# A minibinder against holo-[acyl-carrier-protein] synthase

The target, holo-[acyl-carrier-protein] synthase from Chloroflexota: MKIASGVDLVEIERFESALSRHGNRLLERVFTTAELEEAGNHPASLAARFAAKEAVAKALGTGIGPVSWREIEIRRGSARQPLLSLHGAAAQLSADLGLVHWSISLSHSQETAVAVAFAVGD

The starting binder, a 91-residue helical protein: SDEEFLEEFQEALEIINPDDNEALAMLRNRLRGYARRMVRRVGRRDRRRARRYKRHLRRILRLLRRAIEGDPEAFDELFDAVDDLREAVRQ

Folding the sequences together gives this model.
């Protein structure tokens, strides 16, 4: 059994400052349209998704670069639980590593967003 | 493009936790790979410009190493170093 994990913390103020500086270019580079519709303009919700993308990238062993932000998509299920969808290079890397099942969790306070990612396979 | 890569790199640097050595190391690796290709590509047409870019890239890589080693001043200097390279690329 193969296990991978990643965790990431994002200071919401740092995320807000980056968003203020770069505007829609940052949002469109990092998030899919669906992610933006679900998170709205809520900085804490966006920061938590950014942390989740970083956590997944850490679990994949590469960080962002070989895989892109938008290839790691965080959606909501019918019960509003976070659902991970991997696309493109991220999906290929996950398959190459034999990582079959993923579980992610996100949370935030007023100051910090955190996300964890776990993956298992044979 | 070079400007898109550097903008994305700067955005990541602005958001990651400065104490997250794993994230910083991954950024360093990403930059190291890109830098080799960038300097080679530019150097085929303009050796002087390629040397200028190479100096900026070496500075950024040194600052990343120092930041990973726990130097908070090096992390703060990264932003100026990246901005200087972005300005050079825009010329």
């Amino acid at each position: 059994m193969k296990i991978a994990s990643g965790v990431d913390l994002v200071e919401i103020e740092r995320f807000e400052s980056a968003l203020s500086r770069h505007g829609n270019r940052l949002l469109e580079r990092v998030f899919t349209t669906a992610e933006l519709e679900e998170a709205g303009n809520h900085p804490a919700s966006l920061a938590a998704r950014f942390a989740a993308k970083e956590a997944v990238a850490k679990a994949l062993g590469t960080g962002i670069g070989p895989v892109s932000w938008r290839e790691i998509e965080i959606r909501r299920g019918s019960a509003r639980q976070p659902l991970l969808s991997l696309h493109g290079a991220a999906a290929q890397l996950s398959a190459d590593l034999g990582l079959v099942h993923w579980s992610i969790s996100l949370s935030h306070s007023q100051e910090t967003a955190v996300a964890v990612a776990f993956a298992v396979g044979d | 493009s070079d400007e898109e890569f550097l903008e994305e790199f700067q955005e990541a640097l602005e958001i990651i936790n400065p104490d997250d050595n794993e994230a910083l190391a991954m950024l360093r690796n990403r930059l190291r790979g890109y830098a080799r290709r960038m300097v080679r590509r530019v150097g085929r047409r303009d050796r002087r410009r390629a040397r200028r870019y190479k100096r900026h890239l070496r500075r950024i890589l040194r600052l990343l190493r120092r930041a990973i080693e726990g130097d908070p001043e090096a992390f703060d200097e990264l932003f100026d170093a990246v901005d200087d390279l972005r300005e050079a690329v825009r010329q």

The site on the target is largely helical. Phe15, Ala18, Leu26, Phe50 and Trp69 offer nonpolar surface, bordered by Arg14, Arg21, His22 and Arg29. Beside them lie a strand running from Asp8 to Glu11, the helical Lys58, and a loop from Gly61 to Gly65. The binder lays helix 1 across the nonpolar surface, the following loop beside target Arg14, and helix 2 against target Lys58 and the glycine-rich loop.

All the structures and changes in binding here are computed, and none is measured. Each design is compared with the baseline, the best design up to that point, and its substitutions are carried forward only if it improves on it.

## Helix 1 and the loop that follows it

The first design is E11R/R86E. Binder Glu11, in helix 1, packs against target His22 and Leu26 and forms a salt bridge with Arg29, while binder Arg86, in helix 4, only grazes His22. The predicted consequence for complex formation is a large loss, and the binder cannot be placed with confidence. Arginine at position 11 would face target Arg29 with a like charge, a plausible cause, although the two substitutions cannot be separated.

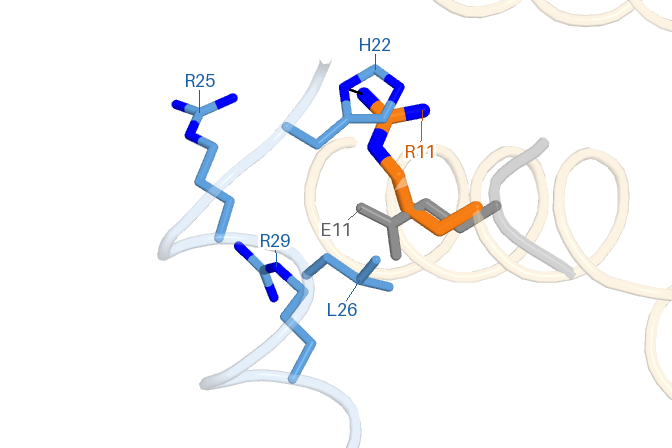
E11R near target His22, Arg25, Leu26 and Arg29, with the old side chain gray, the new one orange and target residues blue. In every panel, a dashed line is a polar contact in that particular model; only those that persist from model to model count as bonds in the text.

Next comes E4F/I16L. Binder Glu4, early in helix 1, brushes target Arg29, and Ile16, in the loop, makes a backbone hydrogen bond to target Arg14. Predicted binding is essentially unaffected. Phe4 and binder Glu11 now rest on Arg29, while Leu16 keeps only a glancing contact with Arg14. These changes may offset each other, or may simply matter little.

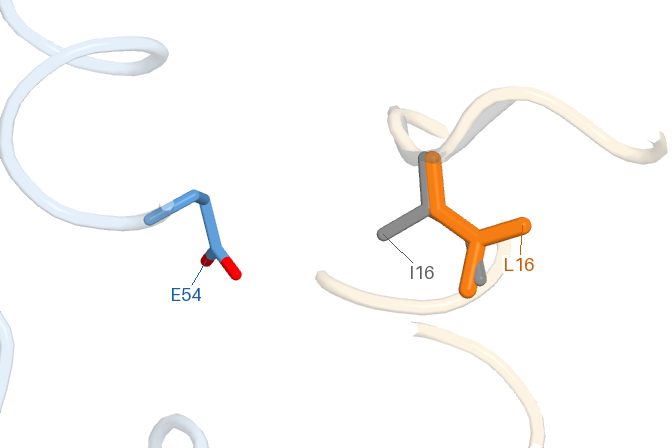
I16L, shown with target Glu54.

E11Y replaces, on its own, the glutamate that lies against target His22 and Leu26 and pairs with Arg29. Under this substitution, predicted binding is better, and the design becomes the baseline. Tyr11 packs against all three residues, and binder Glu4 picks up a salt bridge to Arg29. An aromatic ring probably suits this partly nonpolar surface better than a carboxylate, which is costly to take out of water.

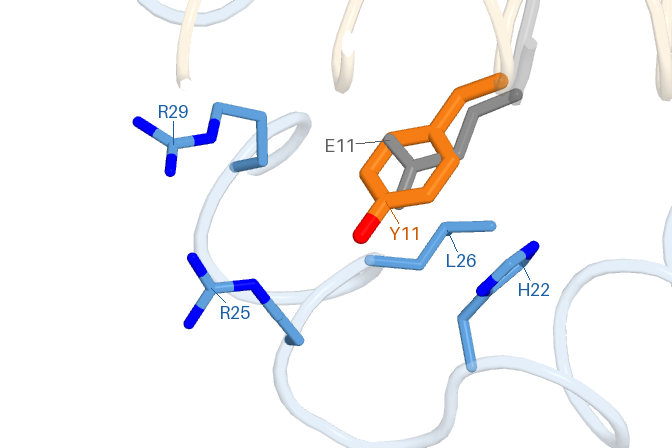
E11Y among target His22, Arg25, Leu26 and Arg29.

I15F enlarges binder Ile15, which sits at the end of helix 1 against target Phe15, Ala18 and Phe50. The computed result for the complex is a large loss. The new ring keeps those partners and reaches target Leu26, but binder Glu4 lets go of Arg29 and binder Glu14 no longer packs against His22. The likely reading is that the ring is too bulky here and disturbs the seating of the helix.

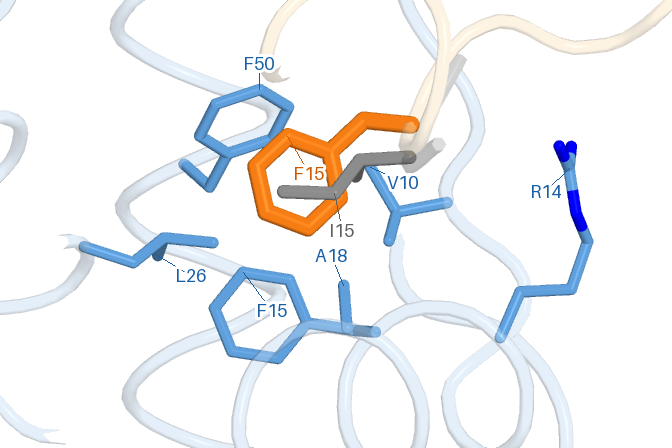
I15F with target Val10, Arg14, Phe15, Ala18, Leu26 and Phe50.

With L13D we examine a helix 1 leucine whose contact with the target is a backbone hydrogen bond to Arg14. Predicted binding is greatly diminished, and no reliable pose emerges. Aspartate has the same backbone atoms, so that contact does not explain the result. The leucine may support the binder's own fold, where a charged residue with poor helix propensity would be disruptive.

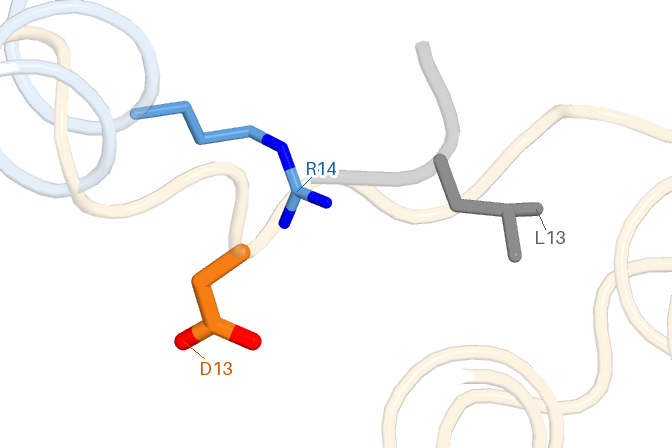
L13D laid onto the earlier design's pose, beside target Arg14.

N17Q lengthens a binder loop residue that has no persistent contact with the target. Binding is expected to be about the same. Gln17 reaches Glu11 on the target's strand, but this touch by a flexible polar side chain seems to be worth little.

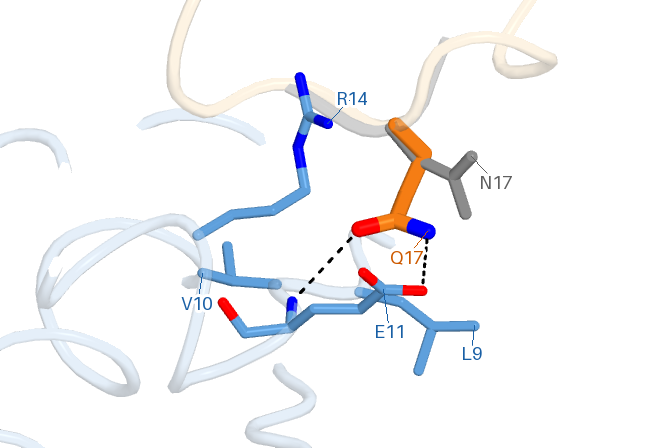
N17Q near target Leu9, Val10, Glu11 and Arg14.

E14Y alters binder Glu14 in helix 1, which forms a salt bridge with target Arg21, a hydrogen bond with His22 and a backbone hydrogen bond with Arg14. The predicted effect on complex formation is a large loss. Tyr14 keeps the backbone bond and lies against target Ser17, Ala18 and Arg21, but the salt bridge and the bond to His22 are gone. On this basic rim, added packing apparently cannot replace a well-placed carboxylate.

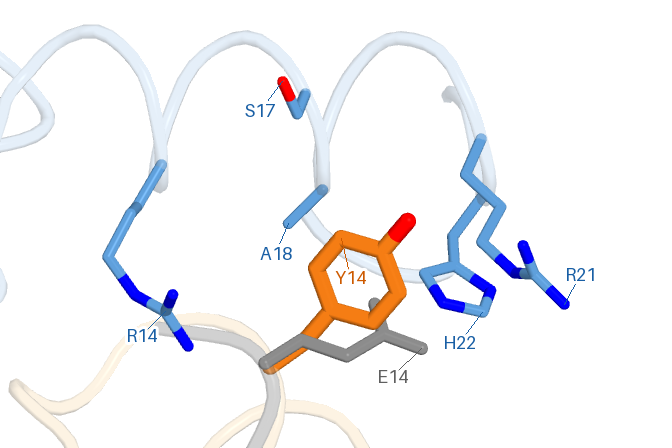
E14Y with target Arg14, Ser17, Ala18, Arg21 and His22.

## The contact faces of helices 1 and 2

In A23E, the residue replaced is a helix 2 alanine that just reaches target Lys58. Modelled binding is sharply diminished, and the binder has no dependable placement. One might expect a salt bridge to the lysine, but binder Asp20 and Glu22 are already there, with target Asp8 close by. Another long, acidic side chain may crowd the spot or overload it with negative charge.

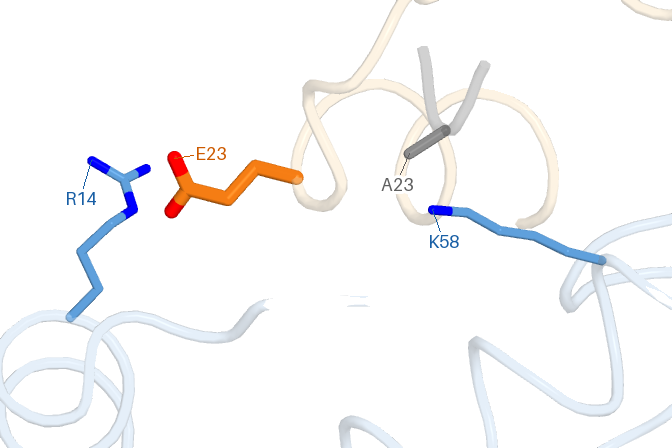
A23E laid onto the earlier design's pose, with target Arg14 and Lys58.

Y11A removes the binder ring that packs against target His22, Leu26 and Arg29. Under it, predicted binding is worse. Ala11 still touches His22 and Leu26, and binder Glu7 and Gln10 close in on His22, but position 11 loses Arg29 and binder Ala12 loses Trp69. A methyl group probably leaves too much of this surface uncovered.

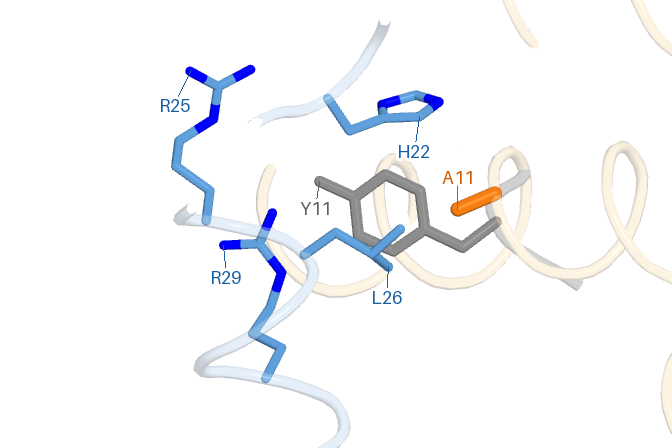
Y11A against target His22, Arg25, Leu26 and Arg29.

A12W/M26H changes both helices. Binder Ala12 rests on target Trp69, and binder Met26 on target Lys58 and Thr62. For the complex, the prediction is a large loss. Trp12 contacts Ile64 as well as Trp69, and His26 leaves Lys58, packing on Thr62 and Gly63 and hydrogen bonding to the Gly63 backbone. The tryptophan may be too large for its space, or the histidine a poor substitute for a pliable methionine; this design cannot tell us which.

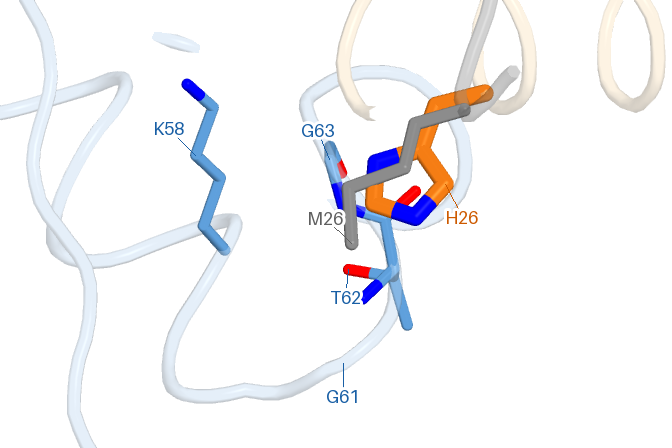
M26H beside target Lys58, Gly61, Thr62 and Gly63.

E22F concerns binder Glu22, which lies along target Lys58 from helix 2. Computed binding is little affected. Phe22 packs against the same lysine, with minor rearrangements along helix 1. The position seems to offer a contact that quite different side chains can make.

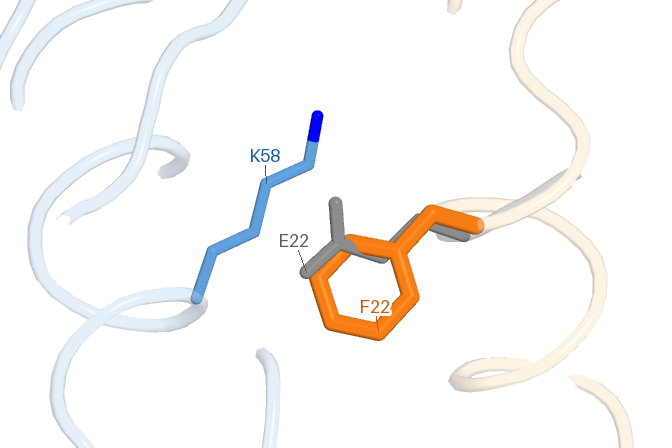
E22F next to target Lys58.

A23S adds a hydroxyl to the binder alanine at the edge of target Lys58. Predicted binding is better, and this design is the new baseline. Ser23 hydrogen bonds to the lysine; elsewhere, binder Tyr11 gains target Trp69 and Glu4 releases Arg29. Serine probably succeeds by offering a polar partner without the length or charge of glutamate.

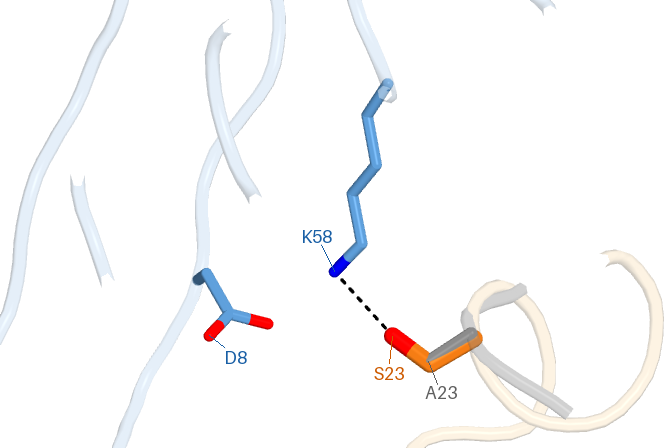
A23S with target Asp8 and Lys58.

Y11F takes the hydroxyl off binder Tyr11, which at this stage contacts target His22, Leu26, Arg29 and Trp69. The predicted consequence is a gain, so phenylalanine is carried forward. The ring leaves Arg29, keeps its other partners, and reaches target Ala18, Leu19, Val30 and Phe50, while binder Glu7 trades its salt bridge with Arg25 for a hydrogen bond to His22. Without a hydroxyl that needs water or a bonding partner, the ring can presumably settle deeper into the hydrophobic pocket.

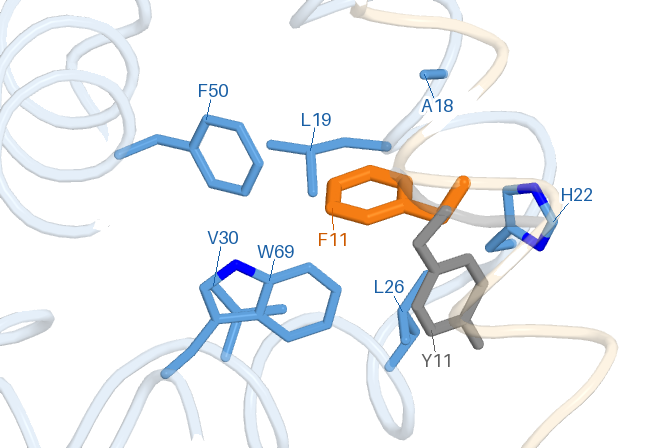
Y11F among target Ala18, Leu19, His22, Leu26, Val30, Phe50 and Trp69.

## The binder loop and its flanking helices

I16V/N17L changes adjacent loop residues. Binder Ile16 makes a backbone hydrogen bond to target Arg14, which binder Asn17 now lightly touches. Predicted binding is enhanced, and both substitutions enter the baseline. Val16 keeps the backbone bond, binder Glu14 regains its own to Arg14, and Leu17 packs against target Leu9 and Glu11. Nonpolar contact with the strand, which glutamine could not supply as well, is an attractive explanation, but neither substitution is tested alone.

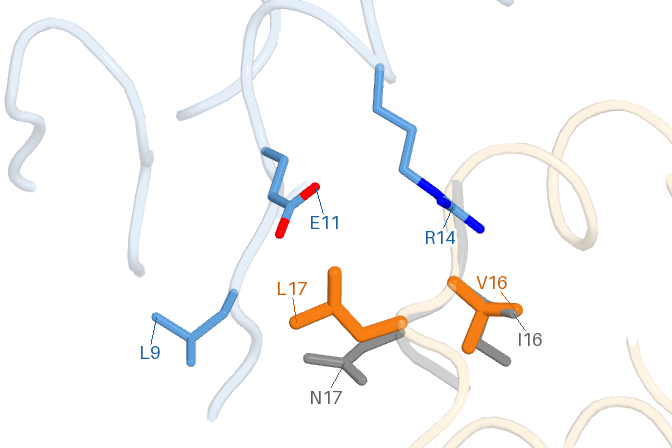
I16V/N17L near target Leu9, Glu11 and Arg14.

F11K/L17N replaces the binder phenylalanine in the pocket around target Leu26 and Phe50, along with the leucine against target Leu9 and Glu11. Under this pair, binding is predicted to be far worse, with no trustworthy pose. Earlier baselines dock with Asn17, so suspicion falls mainly on Lys11, which would bring a positive charge into a nonpolar pocket bordered by arginines. The loss of the leucine may add to the damage.

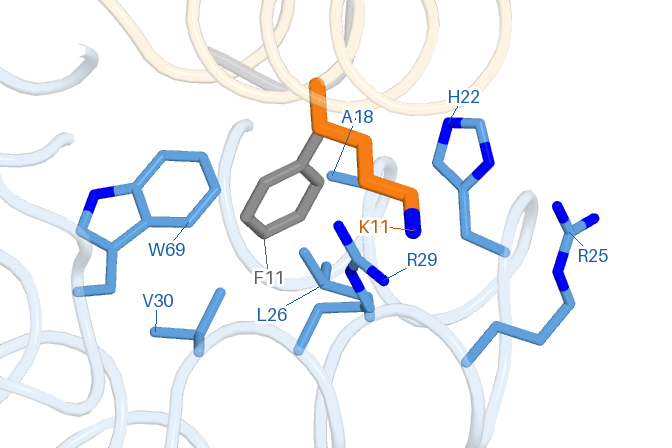
F11K with target Ala18, His22, Arg25, Leu26, Arg29, Val30 and Trp69.

S23P puts proline in place of the helix 2 serine that hydrogen bonds to target Lys58. The modelled effect on the complex is a large loss. Pro23 has no lasting target contact and the pose shifts: binder Arg58 and Glu69 come up against the target, while the hydrogen bonds from Glu7 to target His22 and from Glu14 to target Arg14 disappear. Proline lacks both the hydroxyl and a backbone NH, and it may distort the first turn of the helix.

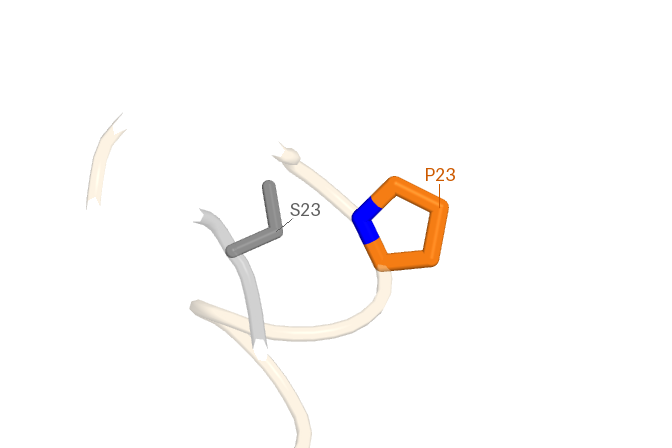
S23P, with the old binder laid onto the new pose and no target residue close enough to be drawn.

## The rim around target His22 and Arg29

E4W places a large ring where binder Glu4 leans on target Arg29. Binding is predicted to be largely unaffected. Trp4 spreads over target Arg25, Leu26 and Arg29, but binder Glu7 loses its salt bridge to Arg29. Any benefit from the extra packing may be cancelled by that loss.

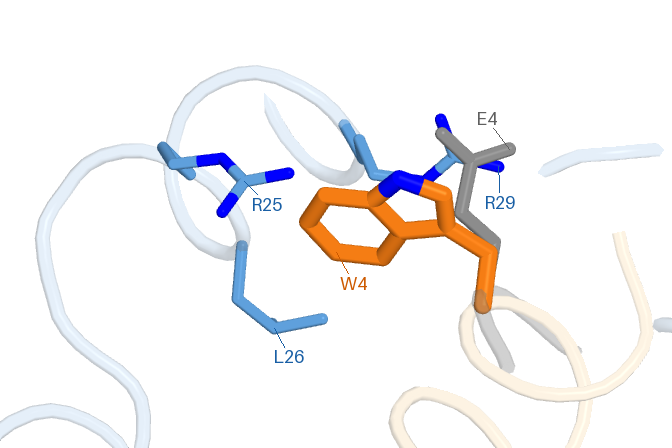
E4W against target Arg25, Leu26 and Arg29.

R86T shortens the helix 4 arginine that skims target His22. Under it, computed binding is about the same. Thr86 makes no regular contact with the target, which suggests that the arginine contributes little. It also points to E11R as the likelier culprit in the first design, though glutamate at 86 is never tested alone.

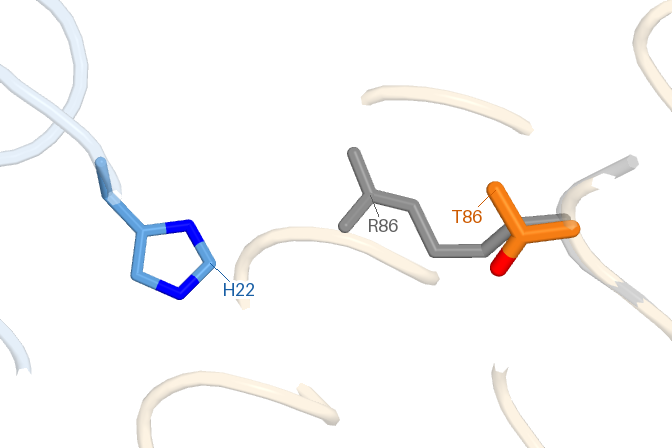
R86T near target His22.

E4Q removes the charge from binder Glu4, still resting on target Arg29. The predicted consequence for complex formation is no real difference. Gln4 packs against the same arginine, so the negative charge appears dispensable at this peripheral position.

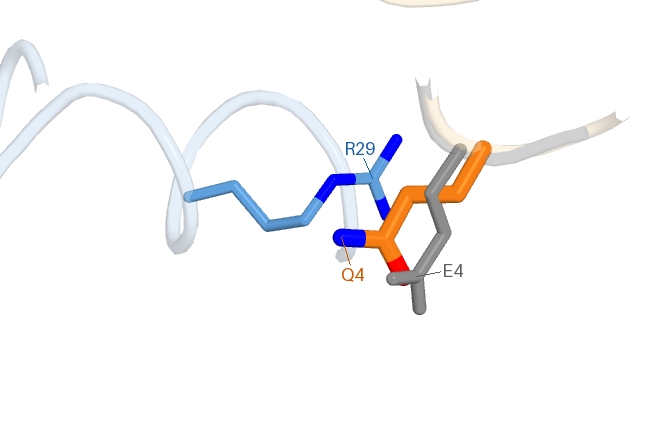
E4Q beside target Arg29.

## The assembled interface

The best design overall is the baseline established by I16V/N17L. It differs from the start by E11F, I16V, N17L and A23S, is predicted to bind far better, and has a confidently modelled interface.

Its sequence: SDEEFLEEFQFALEIVLPDDNESLAMLRNRLRGYARRMVRRVGRRDRRRARRYKRHLRRILRLLRRAIEGDPEAFDELFDAVDDLREAVRQ

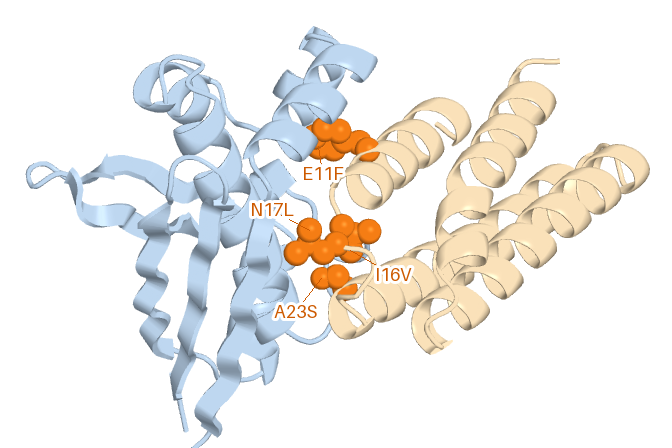
The whole final complex, with the target pale blue, the binder pale orange and the side chains that differ from the start as orange spheres.

The predictions favor a hydrophobic center supplied by binder helix 1. Position 11 does best with phenylalanine, seated among target Ala18, Leu19, Leu26, Val30, Phe50 and Trp69. Tyrosine is the next choice, and both designs with a positive charge there lose their pose. Position 15 prefers isoleucine to the bulkier phenylalanine against target Phe15 and Phe50.

Around that center, the models favor specific polar partners: glutamate at binder position 14 for target Arg21 and His22, and a small hydroxyl at 23 for target Lys58. In the loop they favor Val16 and Leu17 together, holding target Arg14 through the backbone and covering the strand at Leu9 and Glu11.

Binder positions 4, 22 and 86 tolerate the changes that leave the center intact, with no predicted gain. The substitutions to avoid are aspartate at 13, tyrosine at 14, glutamate or proline at 23, and tryptophan at 12 combined with histidine at 26. Overall, the predictions reward a nonpolar side chain that fits its pocket, and do not reward added bulk that merely touches more of the target.